# Antibody replacements against a Selenomonas helix-turn-helix protein

The target is a putative YlxM/p13-like helix-turn-helix protein from Selenomonas: MNQKSKDARSQLKRATRREFERLVYEAMLTPMQEHIIRLHIVKDVSVPIIAMRMALSETTVRNNLAAIYDKVAKI

Starting antibody Fv, with heavy (HC) and light (LC) chains each numbered sequentially: VH: EVQLVQSGAEVKKPGASVKVSCKASGYTFTLFDIYWVRQAPGQGLEWIGEIYAGSGNKNFNEKFKSRATLTVDTSTSTAYLELSSLRSEDTAVYYCARNPHFDYWGQGTLVTVSS VL: DIQMTQSPSSLSASVGDRVTITCKASQNVDKYVAWFQQKPGKAPKGLIRSANKLLSGVPSRFSGSGSGTDFTLTISSLQPEDFATYYCQQILFMPLTFGQGTKVEIK

Predicted complex (target, then binder):
């Protein structure tokens, strides 16, 4: 994971509720991506558990997390 | 103003491939996903897949995954759907749209597959 | 795959009528349902995202509600330009799936 993505993850983890909602809206996340990031960052759910709950592969979840962080980094 | 302009109608034989283009303008292409659906004559809508123009991340309907290729060319702000091993049931209008929000759609591309 | 079942499949209504279209998901899709309008020969047009959030430029007579499995699109006072086919779509689980559509016709 590159530094911009690490910074974006950190920004999401440290965000207030209001700032998190702004970042999610402005990053233009797909609805599936929005659900993934709420589970992972807000609810602290692991990738394997997200994959099971959403009927996705772990690879799909990781790829979409990378896309989420790329979108947030471009705000 | 935001526009998605698709390539023209295609007539293909079974077994061939088709490549539909979707040229975006009026917005920062690399910030959005391009969403692909199709509609057979007189039928409803069927999701094919989507591609994030910023990284090339793709999500597919498994039904199409073995035959569909989604790509982007960021230098021309153009997304492409290629569908191979065409069958008559692939006859449909193919649409691109900007995701999320689905606020802008291409005009549609009719692909007719007949012998 | 998640089945989205719309009711009714078609309806006839007059200008000024209140129209309600329902969509039932075969499993919980949270609030992740979108609604679309389509006129013959035209691309679909987005109306509602996240069950109840109106898209920009969509008239305020359109509204959405629901969460979980049961969702509703309402047109509070039907206008001549609202005669179209309406689709719901769940946008949480792959593959993304559409309802079969509801055709709204002039009475």
């Amino acid at each position: 994971m590159n530094q911009k993505s690490k910074d974006a993850r950190s920004q999401l983890k440290r965000a207030t509720r209001r700032e998190f909602e702004r970042l999610v809206y402005e990053a233009m996340l797909t609805p599936m991506q929005e659900h993934i990031i709420r589970l992972h960052i807000v609810k602290d759910v692991s990738v394997p558990i997200i994959a099971m709950r959403m009927a996705l592969s772990e690879t799909t979840v990781r790829n979409n997390l990378a896309a989420i962080y790329d979108k947030v980094a471009k705000i | 103003e935001v526009q998605l302009v698709q390539s023209g109608a295609e007539v293909k034989k079974p077994g061939a491939s088709v490549k539909v283009s979707c040229k975006a303008s009026g917005y920062t292409f690399t910030l959005f996903d391009i969403y692909w659906v199709r509609q057979a004559p007189g039928q409803g809508l069927e999701w094919i897949g989507e591609i994030y123009a910023g990284s090339g991340n793709k999500n597919f309907n498994e039904k199409f995954k073995s035959r569909a290729t989604l790509t982007v060319d960021t230098s021309t702000s153009t997304a492409y759907l290629e569908l191979s091993s065409l069958r008559s049931e692939d006859t449909a209008v193919y649409y691109c749209a900007r995701n999320p929000h689905f606020d802008y759609w291409g005009q549609g591309t009719l692909v007719t597959v007949s012998s | 795959d998640i089945q989205m079942t719309q009711s009714p499949s078609s309806l006839s209504a007059s200008v000024g009528d209140r129209v309600t279209i329902t969509c039932k998901a075969s499993q919980n899709v949270d609030k992740y349902v979108a609604w679309f309008q389509q006129k013959p020969g035209k691309a679909p047009k987005g109306l509602i995202r996240s069950a109840n959030k109106l898209l920009s430029g969509v008239p305020s007579r359109f509204s959405g509600s629901g969460s979980g499995t049961d969702f509703t699109l309402t047109i509070s006072s039907l206008q001549p330009e609202d005669f179209a086919t309406y689709y719901c779509q769940q946008i949480l689980f792959m593959p993304l799936t559409f309802g079969q559509g509801t055709k709204v016709e002039i009475k």

All structures and binding effects here are computed predictions, not measurements.

## Trial 1

What does HC Y52L do to the starting design, the first parent?

Prediction: Predicted affinity is far lower. In CDR-H2, HC Tyr52 lies against target Ala67, Asp70 and Lys71 and hydrogen-bonds to Asp70 and Lys74. Leucine lacks the ring and hydroxyl, which may explain why the variant cannot be placed reliably.

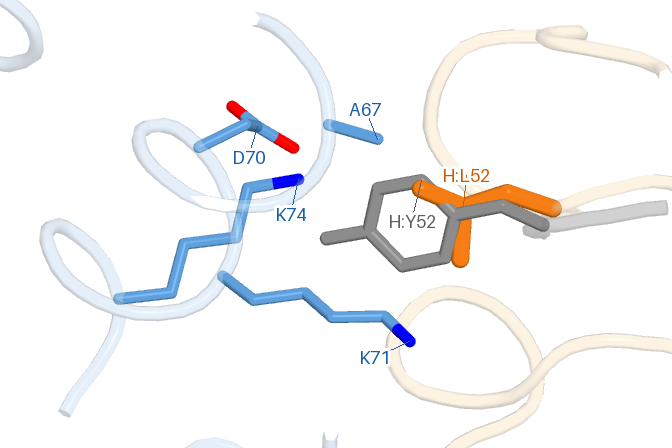
HC Y52L, with the old side chain gray, the new one orange, and target Ala67, Asp70, Lys71 and Lys74 blue. Throughout, dashed lines are the polar contacts of just the one model drawn; the text follows the consensus of the predictions, so the two can differ.

## Trial 2

How does HC D33F, in CDR-H1, affect binding?

Prediction: The variant is predicted to bind much worse. HC Asp33 touches target Thr30 and forms a salt bridge with Lys71. Phenylalanine cannot pair with that charge, and no dependable pose emerges.

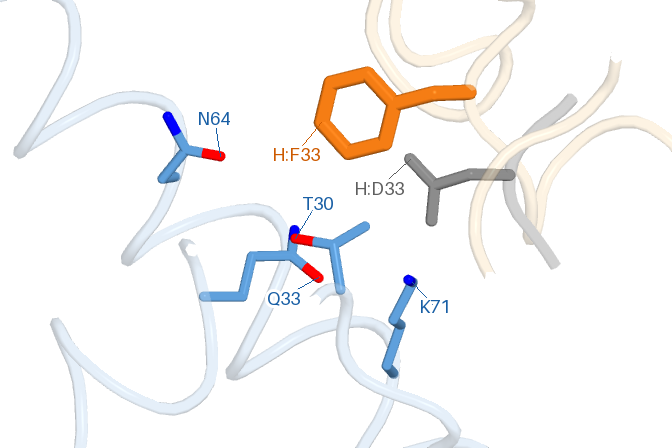
HC D33F with target Thr30, Gln33, Asn64 and Lys71.

## Trial 3

What follows from HC Y52I?

Prediction: A much weaker binder is expected. Its placement is uncertain, but isoleucine, like leucine, cannot reproduce tyrosine's hydrogen bonds to target Asp70 and Lys74.

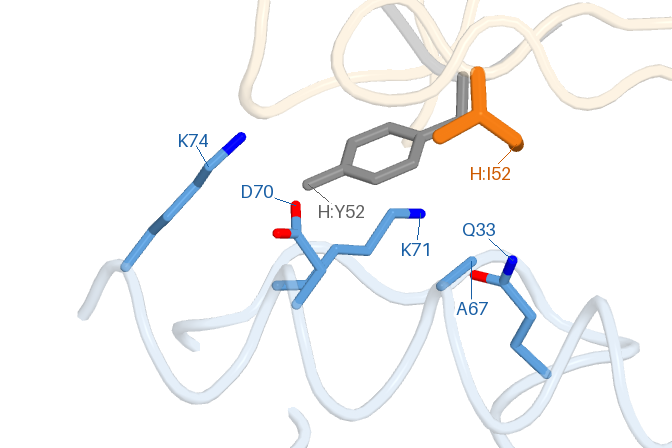
HC Y52I laid onto the parent's pose, with target Ala67, Asp70, Lys71 and Lys74.

## Trial 4

How does HC D33S fare?

Prediction: By the model, it is far less likely to bind. No trustworthy pose is found. Serine is small and polar but uncharged, suggesting that polarity alone cannot replace the salt bridge to target Lys71.

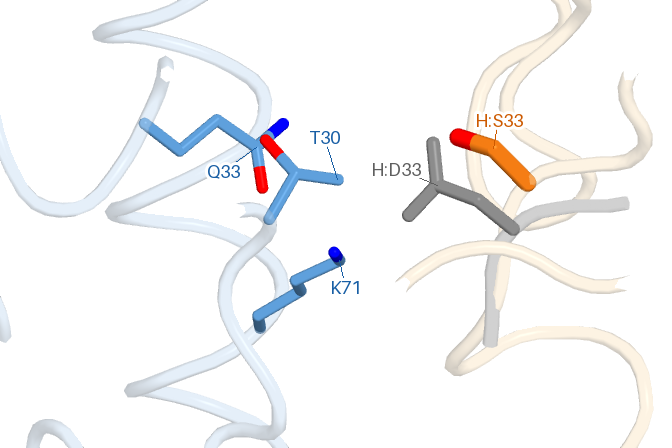
HC D33S with target Thr30, Gln33 and Lys71.

## Trial 5

What is the effect of HC L31R, in CDR-H1?

Prediction: Predicted affinity increases greatly, and this design becomes the parent. HC Leu31 rests against target Lys74, whereas arginine hydrogen-bonds to the backbone of target Glu26. The HC Gly54 backbone gains a hydrogen bond to Lys74, while HC Asn57 loses contact with target Asn63. Arginine's long reach and hydrogen-bond donors probably suit this polar site.

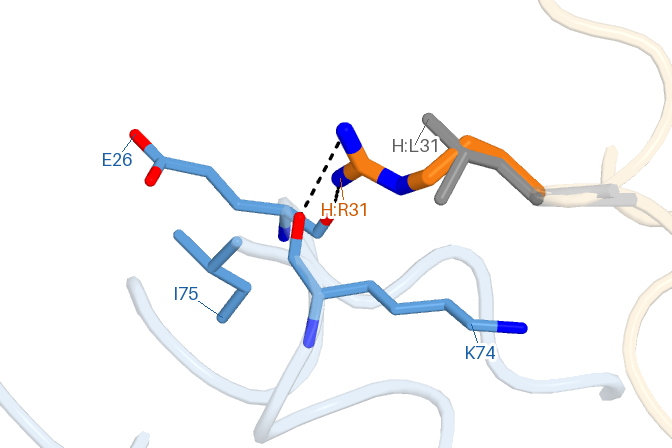
HC L31R with target Glu26, Lys74 and Ile75.

## Trial 6

What happens when HC R31G, F32H and N99W are combined?

Prediction: The design is predicted to bind worse than the parent. HC Gly31 gives up the bond to target Glu26 and only grazes Met28, and HC Gly54 loses its bond to Lys74. HC His32 keeps phenylalanine's contact with target Met28, joined by HC His101. In CDR-H3, HC Trp99 meets target Pro31 where asparagine meets Thr30. The lost hydrogen bonds are a plausible cause, though no replacement is isolated.

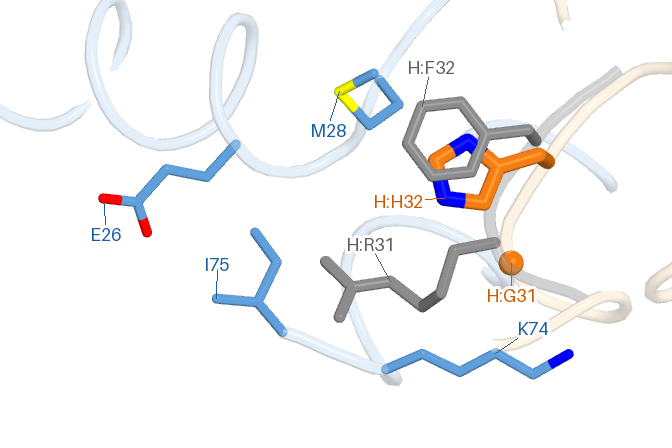
HC R31G and F32H with target Glu26, Met28 and Lys74.

## Trial 7

How does HC N57Y, in CDR-H2, compare with the parent?

Prediction: Predicted affinity is lower. Tyrosine keeps asparagine's hydrogen bond to target Asn64 but lies against Asn63 and Asn64 instead of Ala67. HC Asn59 loses its own bond to Asn64, so the larger ring may disturb a shared polar network.

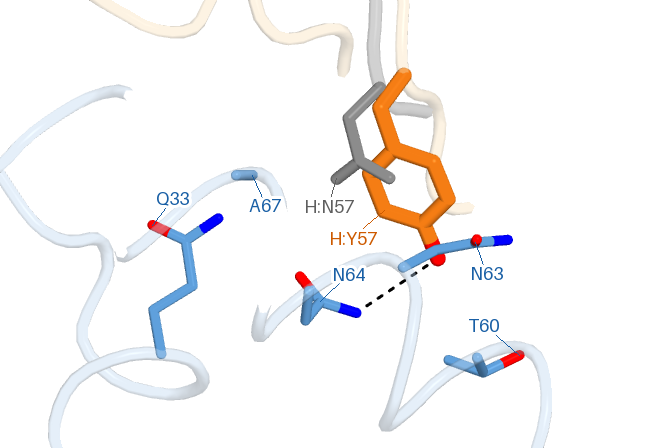
HC N57Y with target Asn63, Asn64 and Ala67.

## Trial 8

What comes of HC N99T with LC I91Q and M94L?

Prediction: This is expected to be a stronger binder, and all three replacements enter the parent. In CDR-L3, LC Gln91 keeps the contact with target Pro31 and adds a backbone-to-backbone hydrogen bond with Met32. LC Leu94, like methionine, sits against hydrophobic target Met32 and Leu56. HC Thr99 drops the contact with target Thr30, while framework LC Arg49 gains one with Tyr25. The new contacts may seat the light chain better, but no single replacement can be credited.

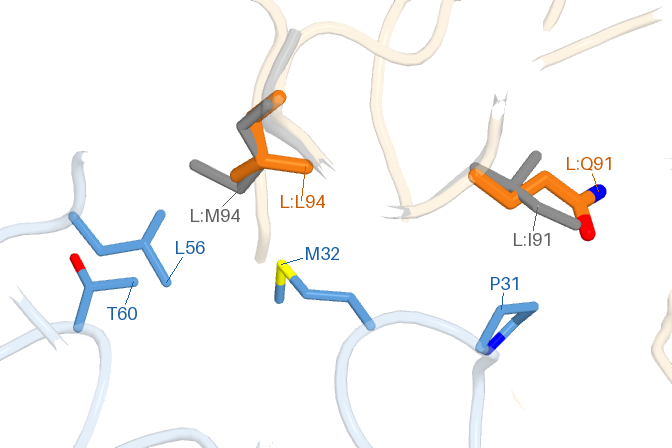
LC M94L and I91Q with target Pro31, Met32 and Leu56.

## Trial 9

What do HC D33Y, Y52K and G54Y do together?

Prediction: Predicted affinity decreases sharply. The parent uses these positions for the salt bridge to target Lys71 and hydrogen bonds to Asp70 and Lys74. The variant has no reliable pose, but removing an acid and adding a base near the target's lysines is plausibly unfavorable.

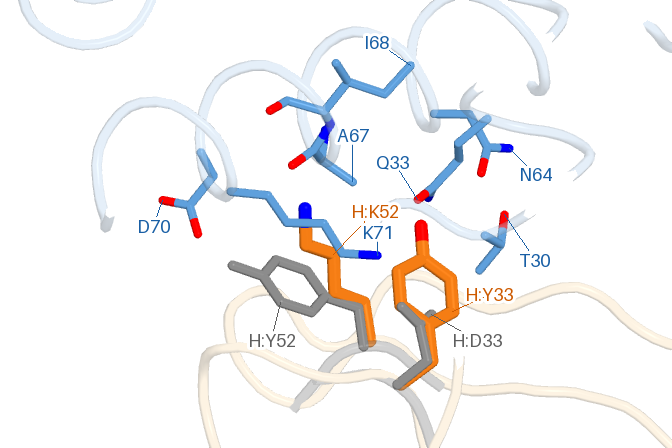
HC Y52K and D33Y laid onto the parent's pose, with target Thr30, Ala67, Asp70 and Lys71.

## Trial 10

What does HC D33Y do alone?

Prediction: The model makes it less likely to bind than the parent. Tyrosine contacts target Thr30, Gln33 and Lys71 and hydrogen-bonds to Gln33, and the HC Arg31 backbone gains a bond to Lys71. However, the salt bridge disappears, along with the bonds from HC Gly54 to target Lys74 and HC Asn57 to target Asn64, and HC His101's contact with target Tyr25. The new interactions apparently compensate only in part.

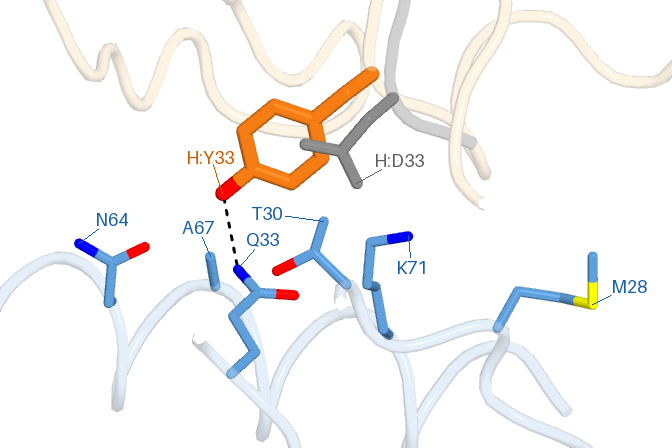
HC D33Y with target Thr30, Gln33, Asn64 and Lys71.

## Trial 11

How do HC S55N and G56N fare alongside LC Q91L?

Prediction: Predicted affinity is about the same, so the parent stays. HC Asn55 meets target Ala67 more fully than serine does, while HC position 56 still makes no lasting contact. LC Leu91 preserves the interactions with target Pro31 and Met32. Target Lys74 trades its bond to HC Gly54 for one to the HC Thr30 backbone and touches HC Arg31, and HC Asn57 reaches target Asn63. These shifts seem to balance.

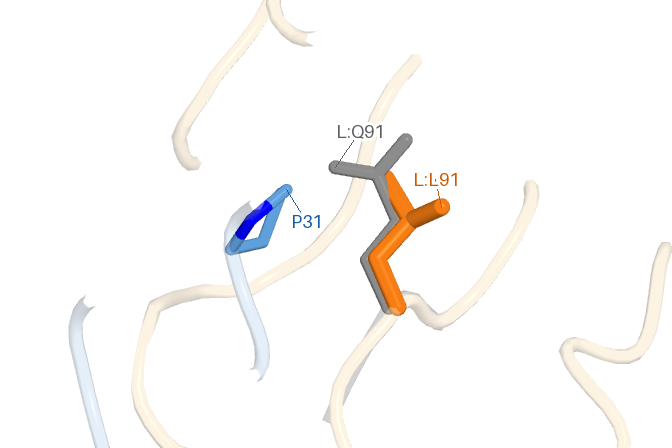
LC Q91L with target Pro31.

## Trial 12

What results from HC R31G and F32H plus LC L92F?

Prediction: A far weaker binder is expected. HC His32 still contacts target Met28, and LC Phe92, like leucine, contacts target His35. HC Gly31 loses the bond to target Glu26 and merely brushes Ala27, Met28 and Lys71. Hydrogen bonds from HC Gly54, LC Tyr32 and LC Gln91 to target Lys74, His35 and Met32, respectively, also vanish. Losses across both chains may explain the size of the drop.

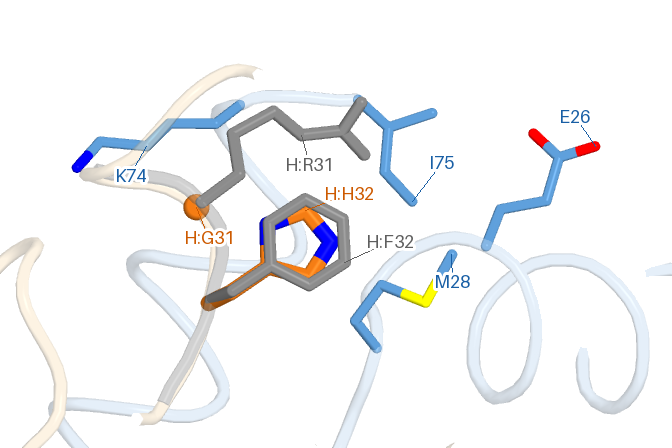
HC R31G and F32H with target Glu26, Met28 and Lys74.

## Trial 13

Where does HC Y52S leave the design?

Prediction: It is predicted to bind worse. Serine scarcely reaches target Lys71, giving up tyrosine's packing along the helix and its bond to Asp70. HC Gly54 also loses its bond to target Lys74. Serine's hydroxyl probably sits too close to the backbone to stand in for tyrosine's.

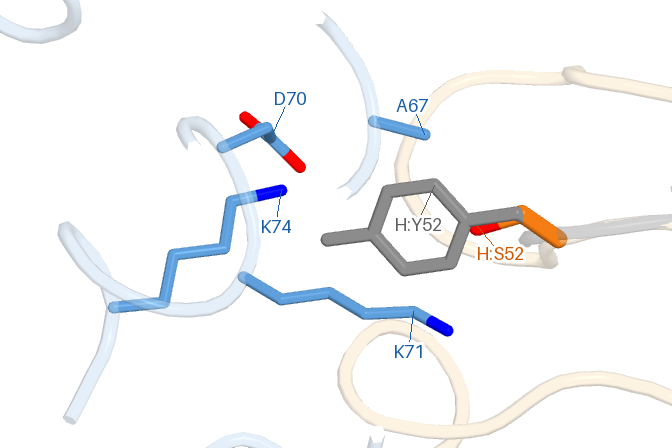
HC Y52S with target Ala67, Asp70, Lys71 and Lys74.

## Trial 14

What is the effect of LC Q91L by itself?

Prediction: Predicted affinity is essentially unchanged, and the parent keeps glutamine. Both residues rest on target Pro31 and bond to Met32 through the backbone, so the side-chain amide appears dispensable.

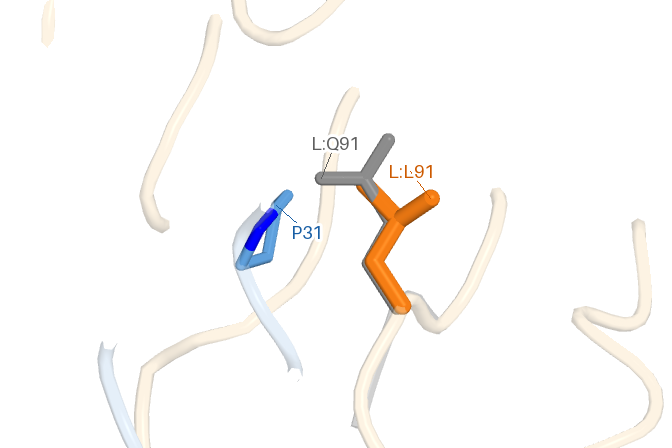
LC Q91L beside target Pro31.

## Trial 15

How does HC Y52V compare with the parent?

Prediction: Binding is much less likely, by the model. Valine retains contact with target Lys71 but not Ala67 or Asp70. HC Asp33 also loses contact with target Thr30, and LC Gln91 loses its backbone bond to target Met32. This wider disturbance may be why valine costs more than serine.

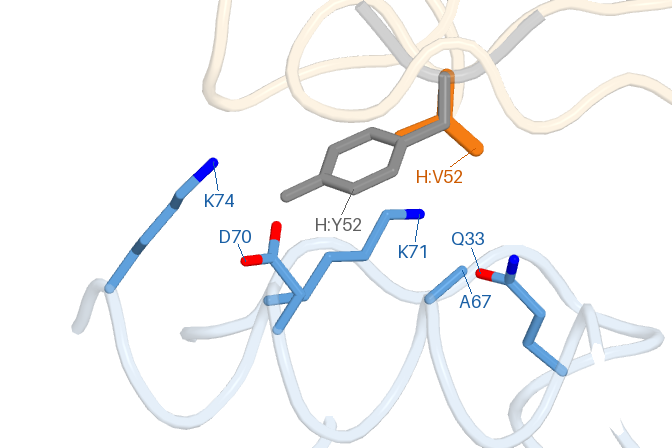
HC Y52V with target Ala67, Asp70, Lys71 and Lys74.

## Trial 16

What happens with HC F32V, G54A and S55I?

Prediction: The variant is predicted to bind about as well, and the parent is retained. HC Val32 keeps the contact with target Met28. HC Ala54 loses glycine's bond to target Lys74, only skimming it and Asp70. HC Ile55 settles against target Ala66 and Ala67, where serine hardly reaches, and HC Asn57 adds contact with target Asn63. Extra packing may offset the lost bond.

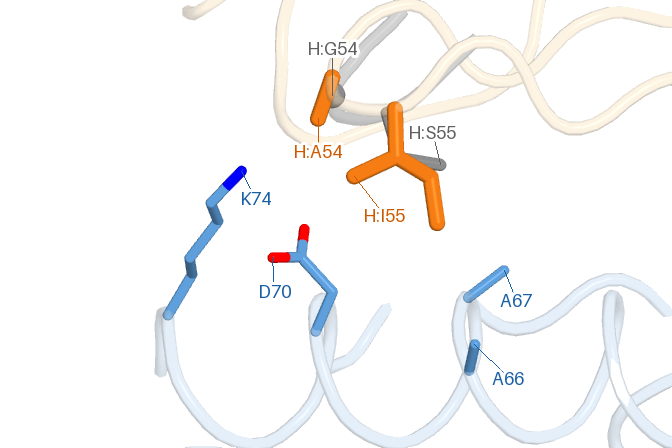
HC S55I and G54A with target Ala66, Ala67, Asp70 and Lys74.

## Trial 17

What follows from HC R31K, F32I and P100I?

Prediction: Predicted affinity holds roughly steady, and the replacements are not carried forward. HC Lys31 contacts target Lys74 and bonds to its backbone instead of Glu26's. HC Ile32 stays on target Met28, and HC Ile100 touches Met28 and Thr30 where proline touches Met28 and Leu29. LC Arg49 loses contact with target Tyr25. Similar chemistry seems to supply comparable interactions.

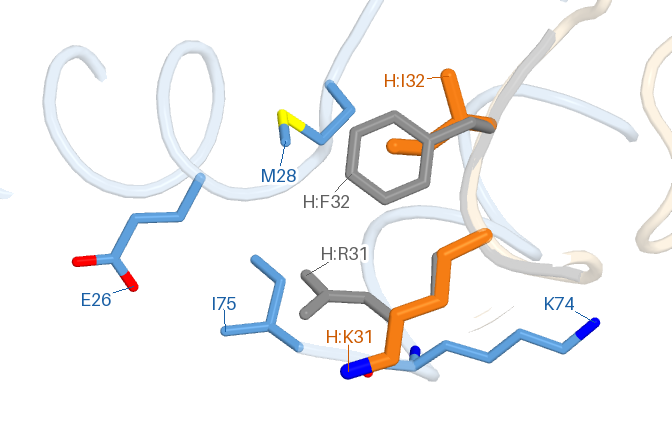
HC R31K and F32I with target Glu26, Met28 and Lys74.

## What the predictions favor

The best design overall comes from trial 8. It carries HC L31R and N99T with LC I91Q and M94L, and is predicted to bind far better than the start.

Final sequences: VH: EVQLVQSGAEVKKPGASVKVSCKASGYTFTRFDIYWVRQAPGQGLEWIGEIYAGSGNKNFNEKFKSRATLTVDTSTSTAYLELSSLRSEDTAVYYCARTPHFDYWGQGTLVTVSS VL: DIQMTQSPSSLSASVGDRVTITCKASQNVDKYVAWFQQKPGKAPKGLIRSANKLLSGVPSRFSGSGSGTDFTLTISSLQPEDFATYYCQQQLFLPLTFGQGTKVEIK

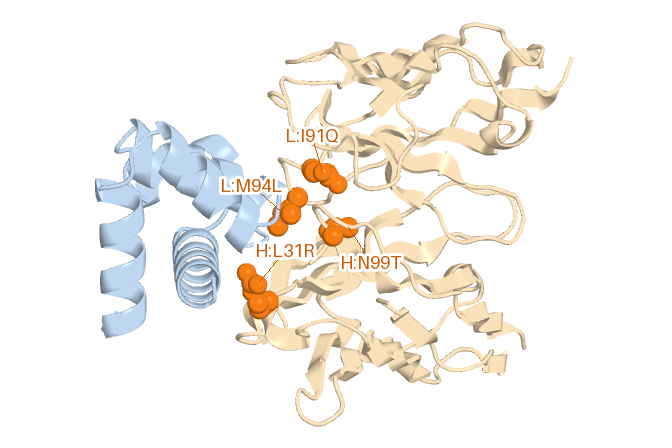
The final complex, with the target pale blue, the binder pale orange and side chains that differ from the start as orange spheres.

The predictions favor aspartate at HC 33, pairing with target Lys71, and tyrosine at HC 52, lying along the helix and bonding to target Asp70. Every replacement tried at either position lowers predicted affinity. At HC 31 they favor a long, basic hydrogen-bond donor: arginine, or possibly lysine. HC Asn57 and Asn59 provide compact polar partners for target Asn64.

The hydrophobic contacts look more tolerant. Target Met28 accepts phenylalanine at HC 32, or valine or isoleucine in the combinations tried, with HC Pro100 alongside. Glutamine or leucine at LC 91 covers target Pro31 while keeping the backbone bond to Met32. LC Leu92, Phe93 and Leu94 supply nonpolar surfaces for target His35, Met54, Met32 and Leu56.

The predictions argue against replacing HC Asp33 or Tyr52, placing tyrosine at HC 57, or using the tested combinations containing HC Gly31 and His32.